Client: The site I'm interested in includes a phenylalanine at the very end of the target chain. The target is a probable chorismate pyruvate-lyase from Alcaligenaceae, and the binder is a nanobody.

Target sequence: MTDTHLAQNSWRSEVEPSFSEVEKYWLTRPGALTSGLRQVGDFSIEVLNEYIAYVKEDEASELNLKLNDIVWVREIVMSINAQQAVYARSLTSLEASKTIWKGIRALNTRPLADILYNDPAISRSRFETTKLTPPLSLSQSLRHYLKLPQGEFLARRSTFFQNDMGLMVNEVFLPGFWQALAKHAKTQQINF

Starting nanobody: QLQLVESGGGLVQAGGSLRLSCTASGSTFQLGWFRQGPGKEREFVASIHGPVVETYYVDSVKGRFTISRDNAKNTLYLQMNSLKSEDTAVYYCAAKYRVGGKIRKHWGKGTRVTVSS

This is the structural model for those sequences.
């Protein structure tokens, strides 16, 4: 049994009807996710890794790549009030990482939004969403770095294109995100 | 600097409808509408708390006004139905947002709504 067929069936282009309104809002909000996260609390980024790898099968099609093509990968965790909130995996072809998308290699702890928004030549695919479970490659990557409880995590992905070269961004909402959001709602709801 | 630009005000007969719009230039966690009628203090009308998708209304507009948001356009709407002469006011868009670890408020310039009897 191979994991390749299962992974493709998990990503959906339509938001599942069972998602709450809050879940739908966060899974489909346009623009930089970091802009929204900064509104919930004190935001920070930690770079987990940056490396070269073979593209995963469940990533390749959306990047217009073939299995065994080489990608450059950046993985980060974004925290709200020092609590881990969102894991992000960004990747592009190795060639694009040295040309069109070379800015991703120089970000350090700056958010990816610093290079994406304000350039009209960059387009963005629609979001795909999933309840992230094994054996999706994103689930395996996430659990390599973070100790998390059993269960599903909500995830979204989209691909930015410039000159037909894609930069895929995957974002996984961790339990700490929902906890931070609940705390924010308690403290802000009364005093508009 | 956050910008809020309102539109959609005008003259309407009692019982009529108007839809106000407010476009924000940046990220916020609350957007809302306040109004100031002739000789009155500015009062809360309705708001939406975006991150938790919750709406709030002053009692006098419940059932008549509907607040909503188009996230793609970063635009807040107020659908005002069954308008009454006491709804006559300048309507202000307001935002709460976080920058530099601090919560700030910002107001638009307002859009005038006049309800004739």
């Amino acid at each position: 049994m191979t994991d390749t067929h299962l992974a493709q069936n998990s990503w959906r282009s339509e938001v599942e009807p069972s998602f709450s309104e809050v879940e739908k809002y966060w899974l489909t909000r346009p623009g930089a996710l970091t802009s929204g996260l900064r509104q919930v609390g004190d935001f920070s980024i930690e770079v987990l890794n940056e490396y070269i790898a073979y593209v995963k099968e469940d990533e390749a099609s959306e990047l217009n790549l073939k299995l065994n093509d080489i990608v450059w990968v950046r993985e980060i965790v974004m925290s709200i009030n020092a609590q881990q909130a969102v894991y992000a995996r960004s990747l592009t072809s190795l060639e694009a990482s040295k040309t069109i998308w070379k800015g991703i290699r120089a970000l350090n702890t700056r958010p990816l939004a610093d290079i994406l928004y304000n350039d009209p030549a960059i387009s963005r695919s629609r979001f795909e969403t999933t309840k992230l479970t094994p054996p999706l490659s994103l689930s395996q990557s996430l659990r390599h770095y973070l100790k998390l409880p059993q269960g599903e995590f909500l995830a979204r992905r989209s691909t930015f294109f410039q000159n037909d070269m894609g930069l895929m961004v995957n974002e996984v909402f961790l339990p700490g995100f929902w906890q931070a959001l609940a705390k924010h709602a308690k403290t802000q709801q009364i005093n508009f | 600097q956050l910008q809020l630009v309102e539109s959609g005000g005008g003259l309407v007969q009692a019982g009529g409808s108007l839809r106000l719009s407010c476009t924000a230039s940046g990220s916020t966690f609350q957007l809302g509408w306040f109004r100031q009628g002739p000789g009155k203090e500015r009062e809360f009308v309705a708001s939406i708390h975006g991150p938790v998708v919750e709406t709030y209304y002053v009692d006098s507009v419940k059932g008549r006004f509907t607040i909503s948001r188009d996230n793609a356009k970063n635009t807040l709407y107020l659908q005002m139905n069954s308008l009454k002469s006491e709804d006559t006011a300048v309507y202000y868009c307001a935002a709460k947002y976080r920058v530099g670890g601090k919560i700030r408020k910002h107001w638009g310039k307002g859009t005038r709504v006049t309800v004739s009897s």

Consultant: The structures and shifts in binding discussed here all come from calculation, not experiment. Numbering runs sequentially along each chain, with no antibody scheme. Each design is compared with the parent sequence, meaning the best one so far.

Client: What does Gly32→Met do in the nanobody?

Consultant: Predicted binding is reduced. Gly32 only grazes that terminal residue, the target's Phe192, and with methionine the nanobody cannot be placed reliably. There may be too little room for a long side chain.

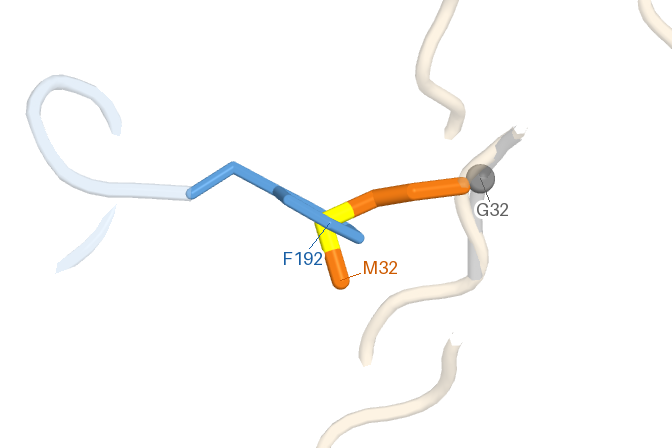
Gly32→Met overlaid on the parent pose beside target Phe192, with the old side chain gray, the new one orange and the target blue. Throughout, dashed lines are the polar contacts of just the one model drawn; the discussion ignores those that don't recur across predictions.

Client: And Gly50→Asp?

Consultant: The calculation disfavors it. Gly50 lightly brushes the target's Tyr25, while the aspartate design has no dependable bound structure. A carboxylate is plausibly a poor neighbor for that aromatic ring.

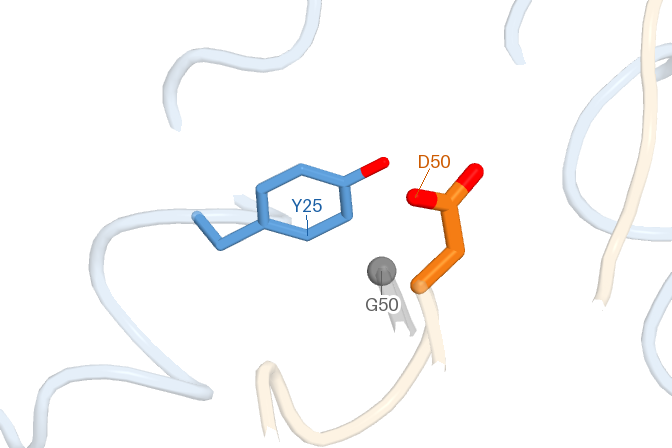
Gly50→Asp beside target Tyr25.

Client: What about Gly50→Ile?

Consultant: Predicted binding is greatly improved. Isoleucine rests against the target's Tyr25, which glycine hardly reaches. Nearby, the binder's His49 gains contact with target Ala185, and its Pro51 with target His184. Given the aspartate result, I infer that the ring suits a nonpolar partner. Ile50 joins the parent sequence.

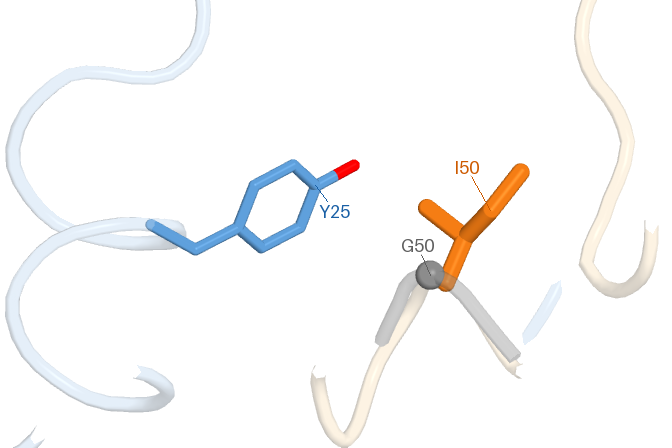
Gly50→Ile beside target Tyr25.

Client: How does Arg98→Thr fare?

Consultant: It is strongly disfavored. Arginine lies along the target's Arg38, Gln39 and Gly41, hydrogen-bonds through its backbone to Gln39, and forms a salt bridge with Asp42. The threonine design yields no trustworthy placement, perhaps because a short, branched side chain cannot span that stretch.

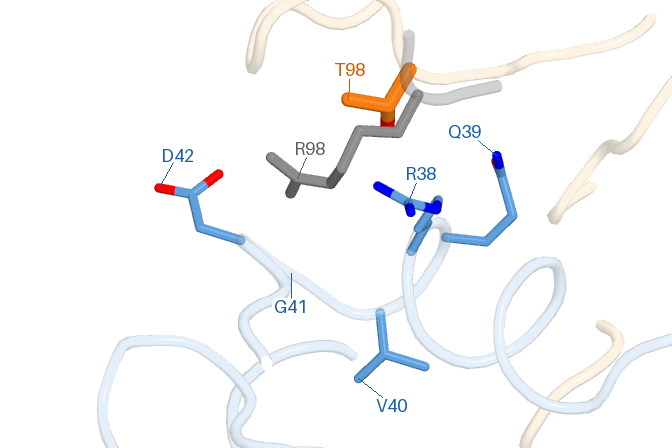
Arg98→Thr overlaid on the parent pose, with target residues Arg38 through Asp42.

Client: And Arg98→His?

Consultant: Predicted binding is sharply reduced. The modelled complex is too uncertain to show new contacts, but histidine is shorter than arginine and mostly uncharged, so it probably cannot cover the same surface.

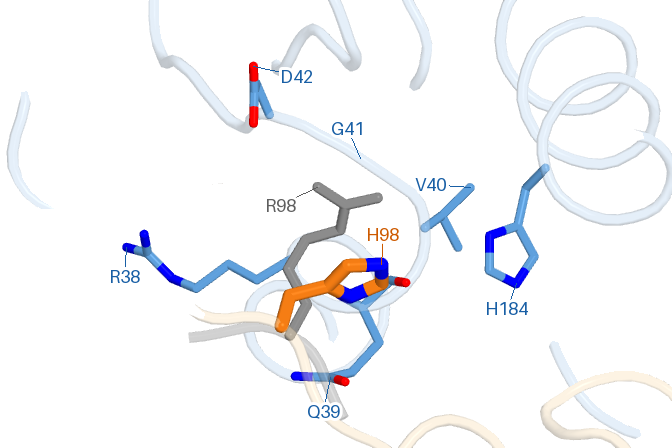
Arg98→His overlaid on the parent pose, with target Arg38 through Asp42 and His184.

Client: What happens with Arg98→Lys?

Consultant: This also brings a large reduction in predicted binding. Lysine keeps the backbone hydrogen bond and contact with target Gln39 but loses Arg38, Gly41 and the Asp42 salt bridge. Elsewhere, the binder's Gln30 and Lys96 lose hydrogen bonds, though its Ser27 gains one. Positive charge alone seems insufficient, and all three replacements point to arginine's reach and flat guanidinium group. Arg98 stays.

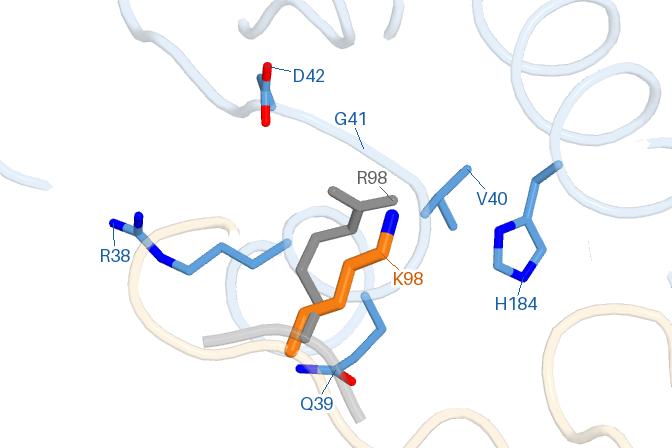
Arg98→Lys with target Arg38 through Asp42 and His184.

Client: What does Gly32→Glu give?

Consultant: The calculation disfavors it heavily. Where glycine sits just within reach of target Phe192, glutamate gives no credible bound arrangement. Crowding may be compounded here by the cost of burying a charge.

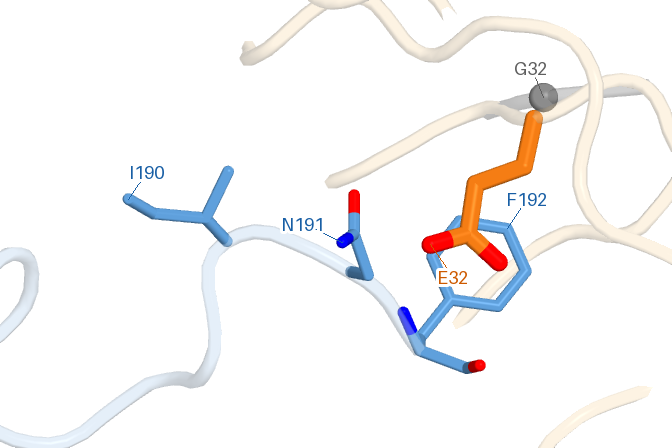
Gly32→Glu overlaid on the parent pose, near target Ile190, Asn191 and Phe192.

Client: How about His49→Asp?

Consultant: Predicted binding is improved. Aspartate keeps histidine's hydrogen bond and contact with target His184, while giving up Ala185. A compact hydrogen-bond acceptor may be a better partner for the target's imidazole.

The binder's Arg98 also gains a hydrogen bond to the backbone of target Gln39 and loses its salt bridge with Asp42, suggesting that the bridge is dispensable. Binder Val52 loses touch with target Leu181. The parent sequence now carries Asp49 and Ile50.

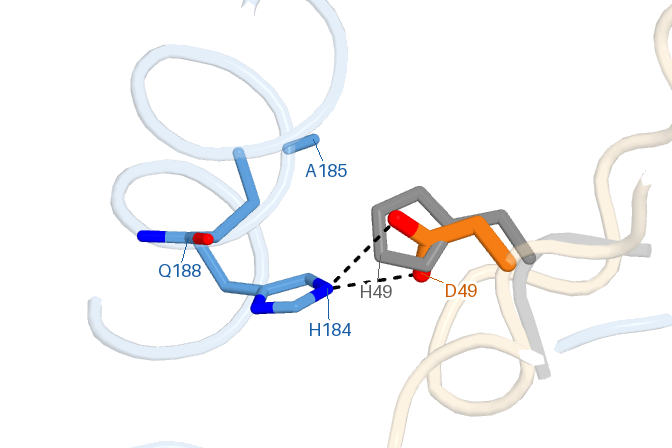
His49→Asp with target His184, Ala185 and Gln188.

Client: And Pro51→Leu?

Consultant: The calculation favors it. Both residues hydrogen-bond through their backbone to target Trp26 and touch Val40 and His184, but leucine also nestles against Trp26 and Gln39. It probably fills this partly hydrophobic hollow more completely.

Elsewhere, binder Val52 regains target Leu181, binder Gln30 bonds to the backbone of target Ile190, and binder Phe34 meets target Asn191, while binder Phe29 leaves target Gln39. Leu51 is carried forward with Asp49 and Ile50.

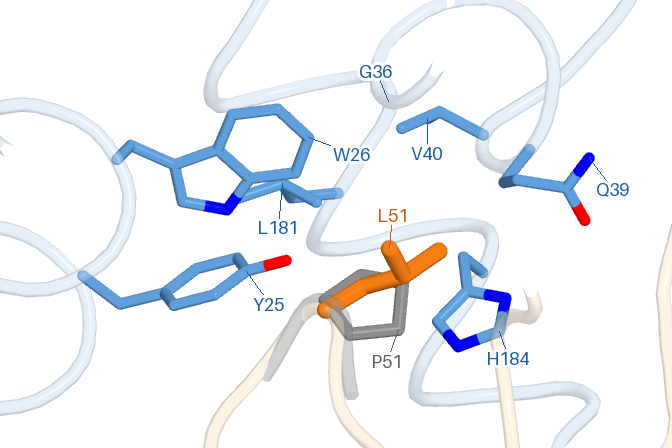
Pro51→Leu among target residues including Trp26, Gln39, Val40 and His184.

Client: What is the effect of Lys96→Gln?

Consultant: Predicted binding is essentially unchanged. Glutamine leans on target Phe192 as lysine does, so that contact apparently needs no positive charge. The parent sequence keeps lysine.

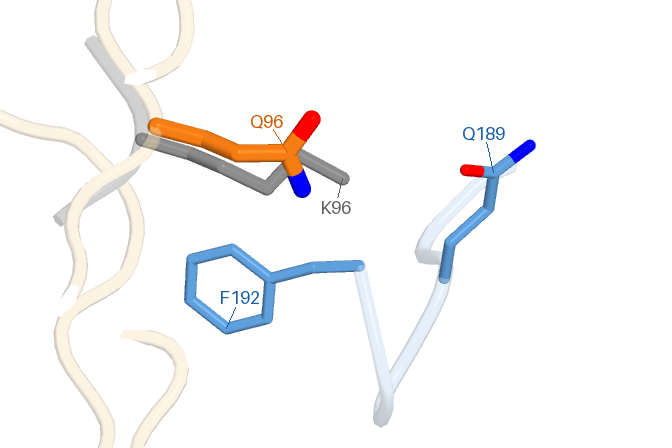
Lys96→Gln with target Gln189 and Phe192.

Client: And of Lys96→Ile?

Consultant: That substitution reduces predicted binding. Isoleucine still touches target Phe192, so the local contact doesn't explain it. Farther off, binder Ser27 loses its packing with target Ser35 and Gln39, and binder Phe29 trades target His184 for Arg29, Gly36 and Gln39. Branching near the backbone, absent in lysine and glutamine, might shift how the nanobody sits.

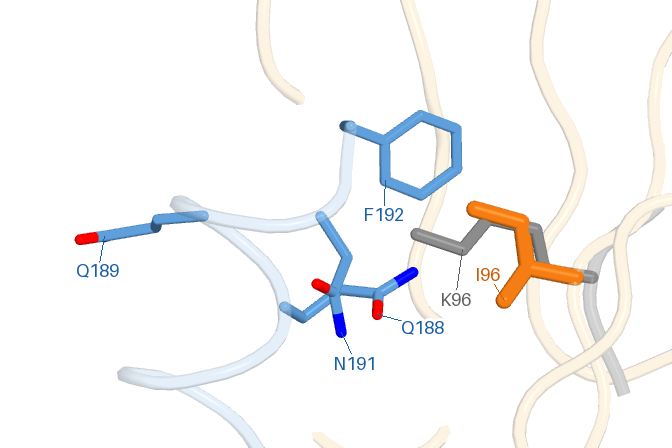
Lys96→Ile with target Gln188, Gln189, Asn191 and Phe192.

Client: Where does Gly32→Leu rank?

Consultant: It is disfavored relative to the parent sequence. Leucine makes fuller contact with target Phe192 than glycine does, and binder Lys96 gains a hydrogen bond to target Gln188. However, the binder's Gln30, Phe34 and Ser27 lose contacts with the target's Ile190, Asn191 and Ser35, respectively. Taken with methionine and glutamate, this suggests that glycine leaves space the target's tail needs.

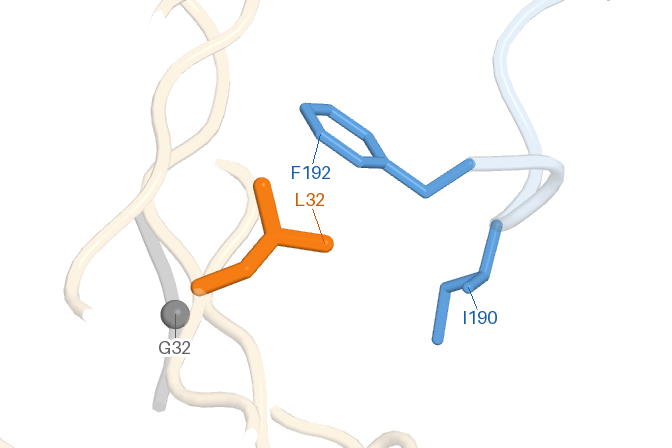
Gly32→Leu with target Ile190 and Phe192.

Client: What about Lys105→Phe?

Consultant: The calculation shows no clear preference. Lysine's hydrogen bond to the backbone of target Phe192 gives way to packing against the same residue, possibly an even exchange. Lys105 is retained.

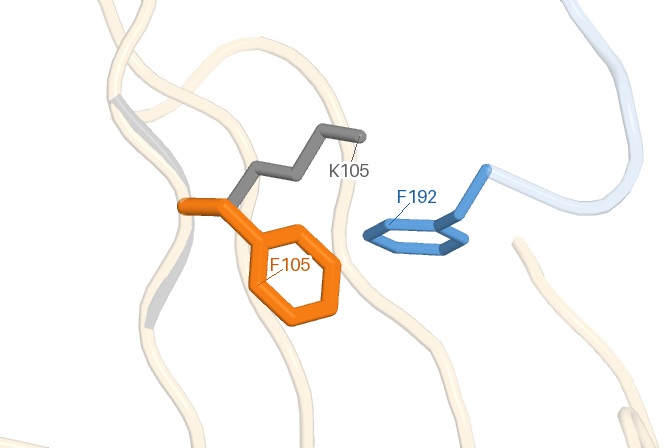
Lys105→Phe beside target Phe192.

Client: How does Val52→Thr compare?

Consultant: Predicted binding stays about level. Threonine has nearly valine's shape and likewise touches target Leu181. Elsewhere, contacts are gained around the target's Tyr25 and Pro30, while those with its tail are reshuffled, with some lost. Valine remains in the parent sequence.

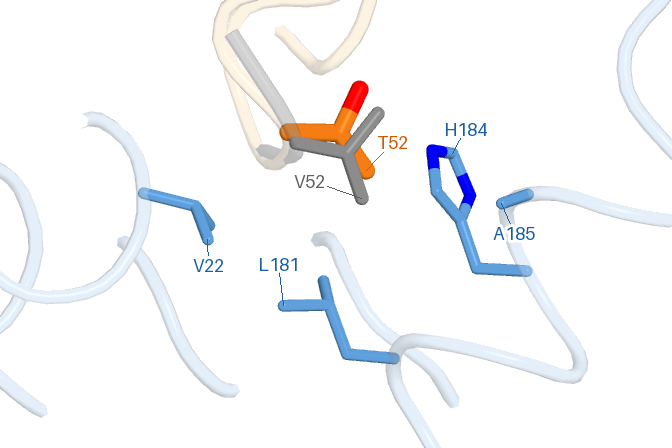
Val52→Thr with target Val22, Leu181, His184 and Ala185.

Client: And Ser27→Asn?

Consultant: It leaves predicted binding much the same. Serine hydrogen-bonds to target Ser35 and touches both Ser35 and Gln39, whereas asparagine keeps only the Gln39 contact. That hydrogen bond seems to contribute little, and the substitution is not adopted.

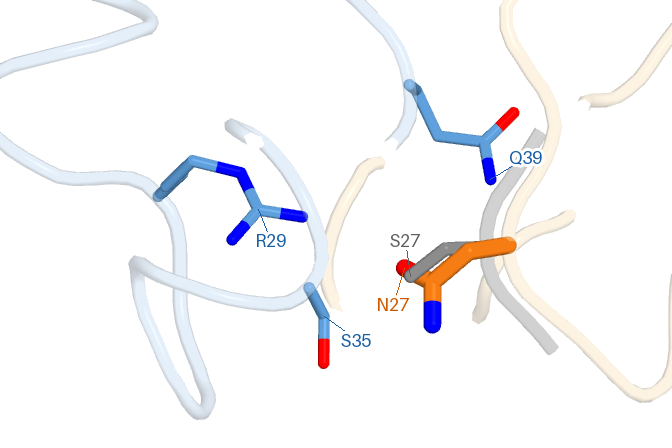
Ser27→Asn with target Arg29, Ser35 and Gln39.

Client: Which design comes out best overall?

Consultant: The one carrying His49→Asp/Gly50→Ile/Pro51→Leu. Its predicted binding is greatly improved over the start, and its interface is modelled with confidence.

Its sequence is: QLQLVESGGGLVQAGGSLRLSCTASGSTFQLGWFRQGPGKEREFVASIDILVVETYYVDSVKGRFTISRDNAKNTLYLQMNSLKSEDTAVYYCAAKYRVGGKIRKHWGKGTRVTVSS

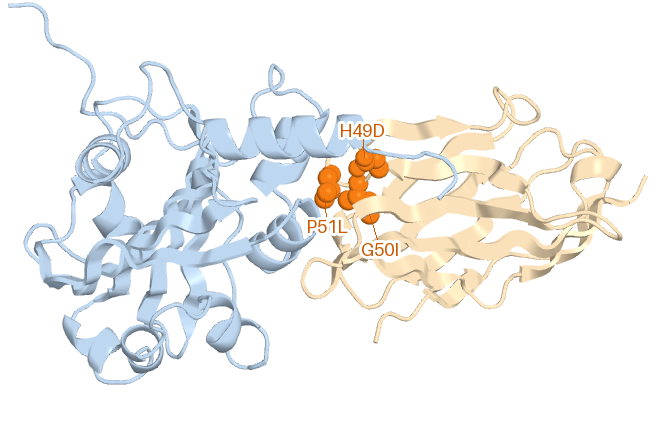
The whole final complex, with the target pale blue, the binder pale orange and the side chains of Asp49, Ile50 and Leu51 as orange spheres.

Client: So what does this target want from a binder?

Consultant: The predictions favor three neighboring binder residues with distinct jobs. Aspartate at 49 hydrogen-bonds to the target's His184 and, in the final model, Gln188. Nonpolar isoleucine at 50 covers target Tyr25, and leucine at 51 fits among target Trp26, Gln39, Val40 and His184. They also favor arginine at binder position 98, lying along target Gln39 and Gly41, and glycine at 32, apparently leaving room for target Phe192 to settle among the binder's Gln30, Phe34, Ala94 and Lys96.

Binder positions 27, 52 and 105 tolerate the substitutions tried, and 96 accepts glutamine. The calculation argues against bulk at 32, aspartate at 50, isoleucine at 96, and replacing Arg98, even with lysine.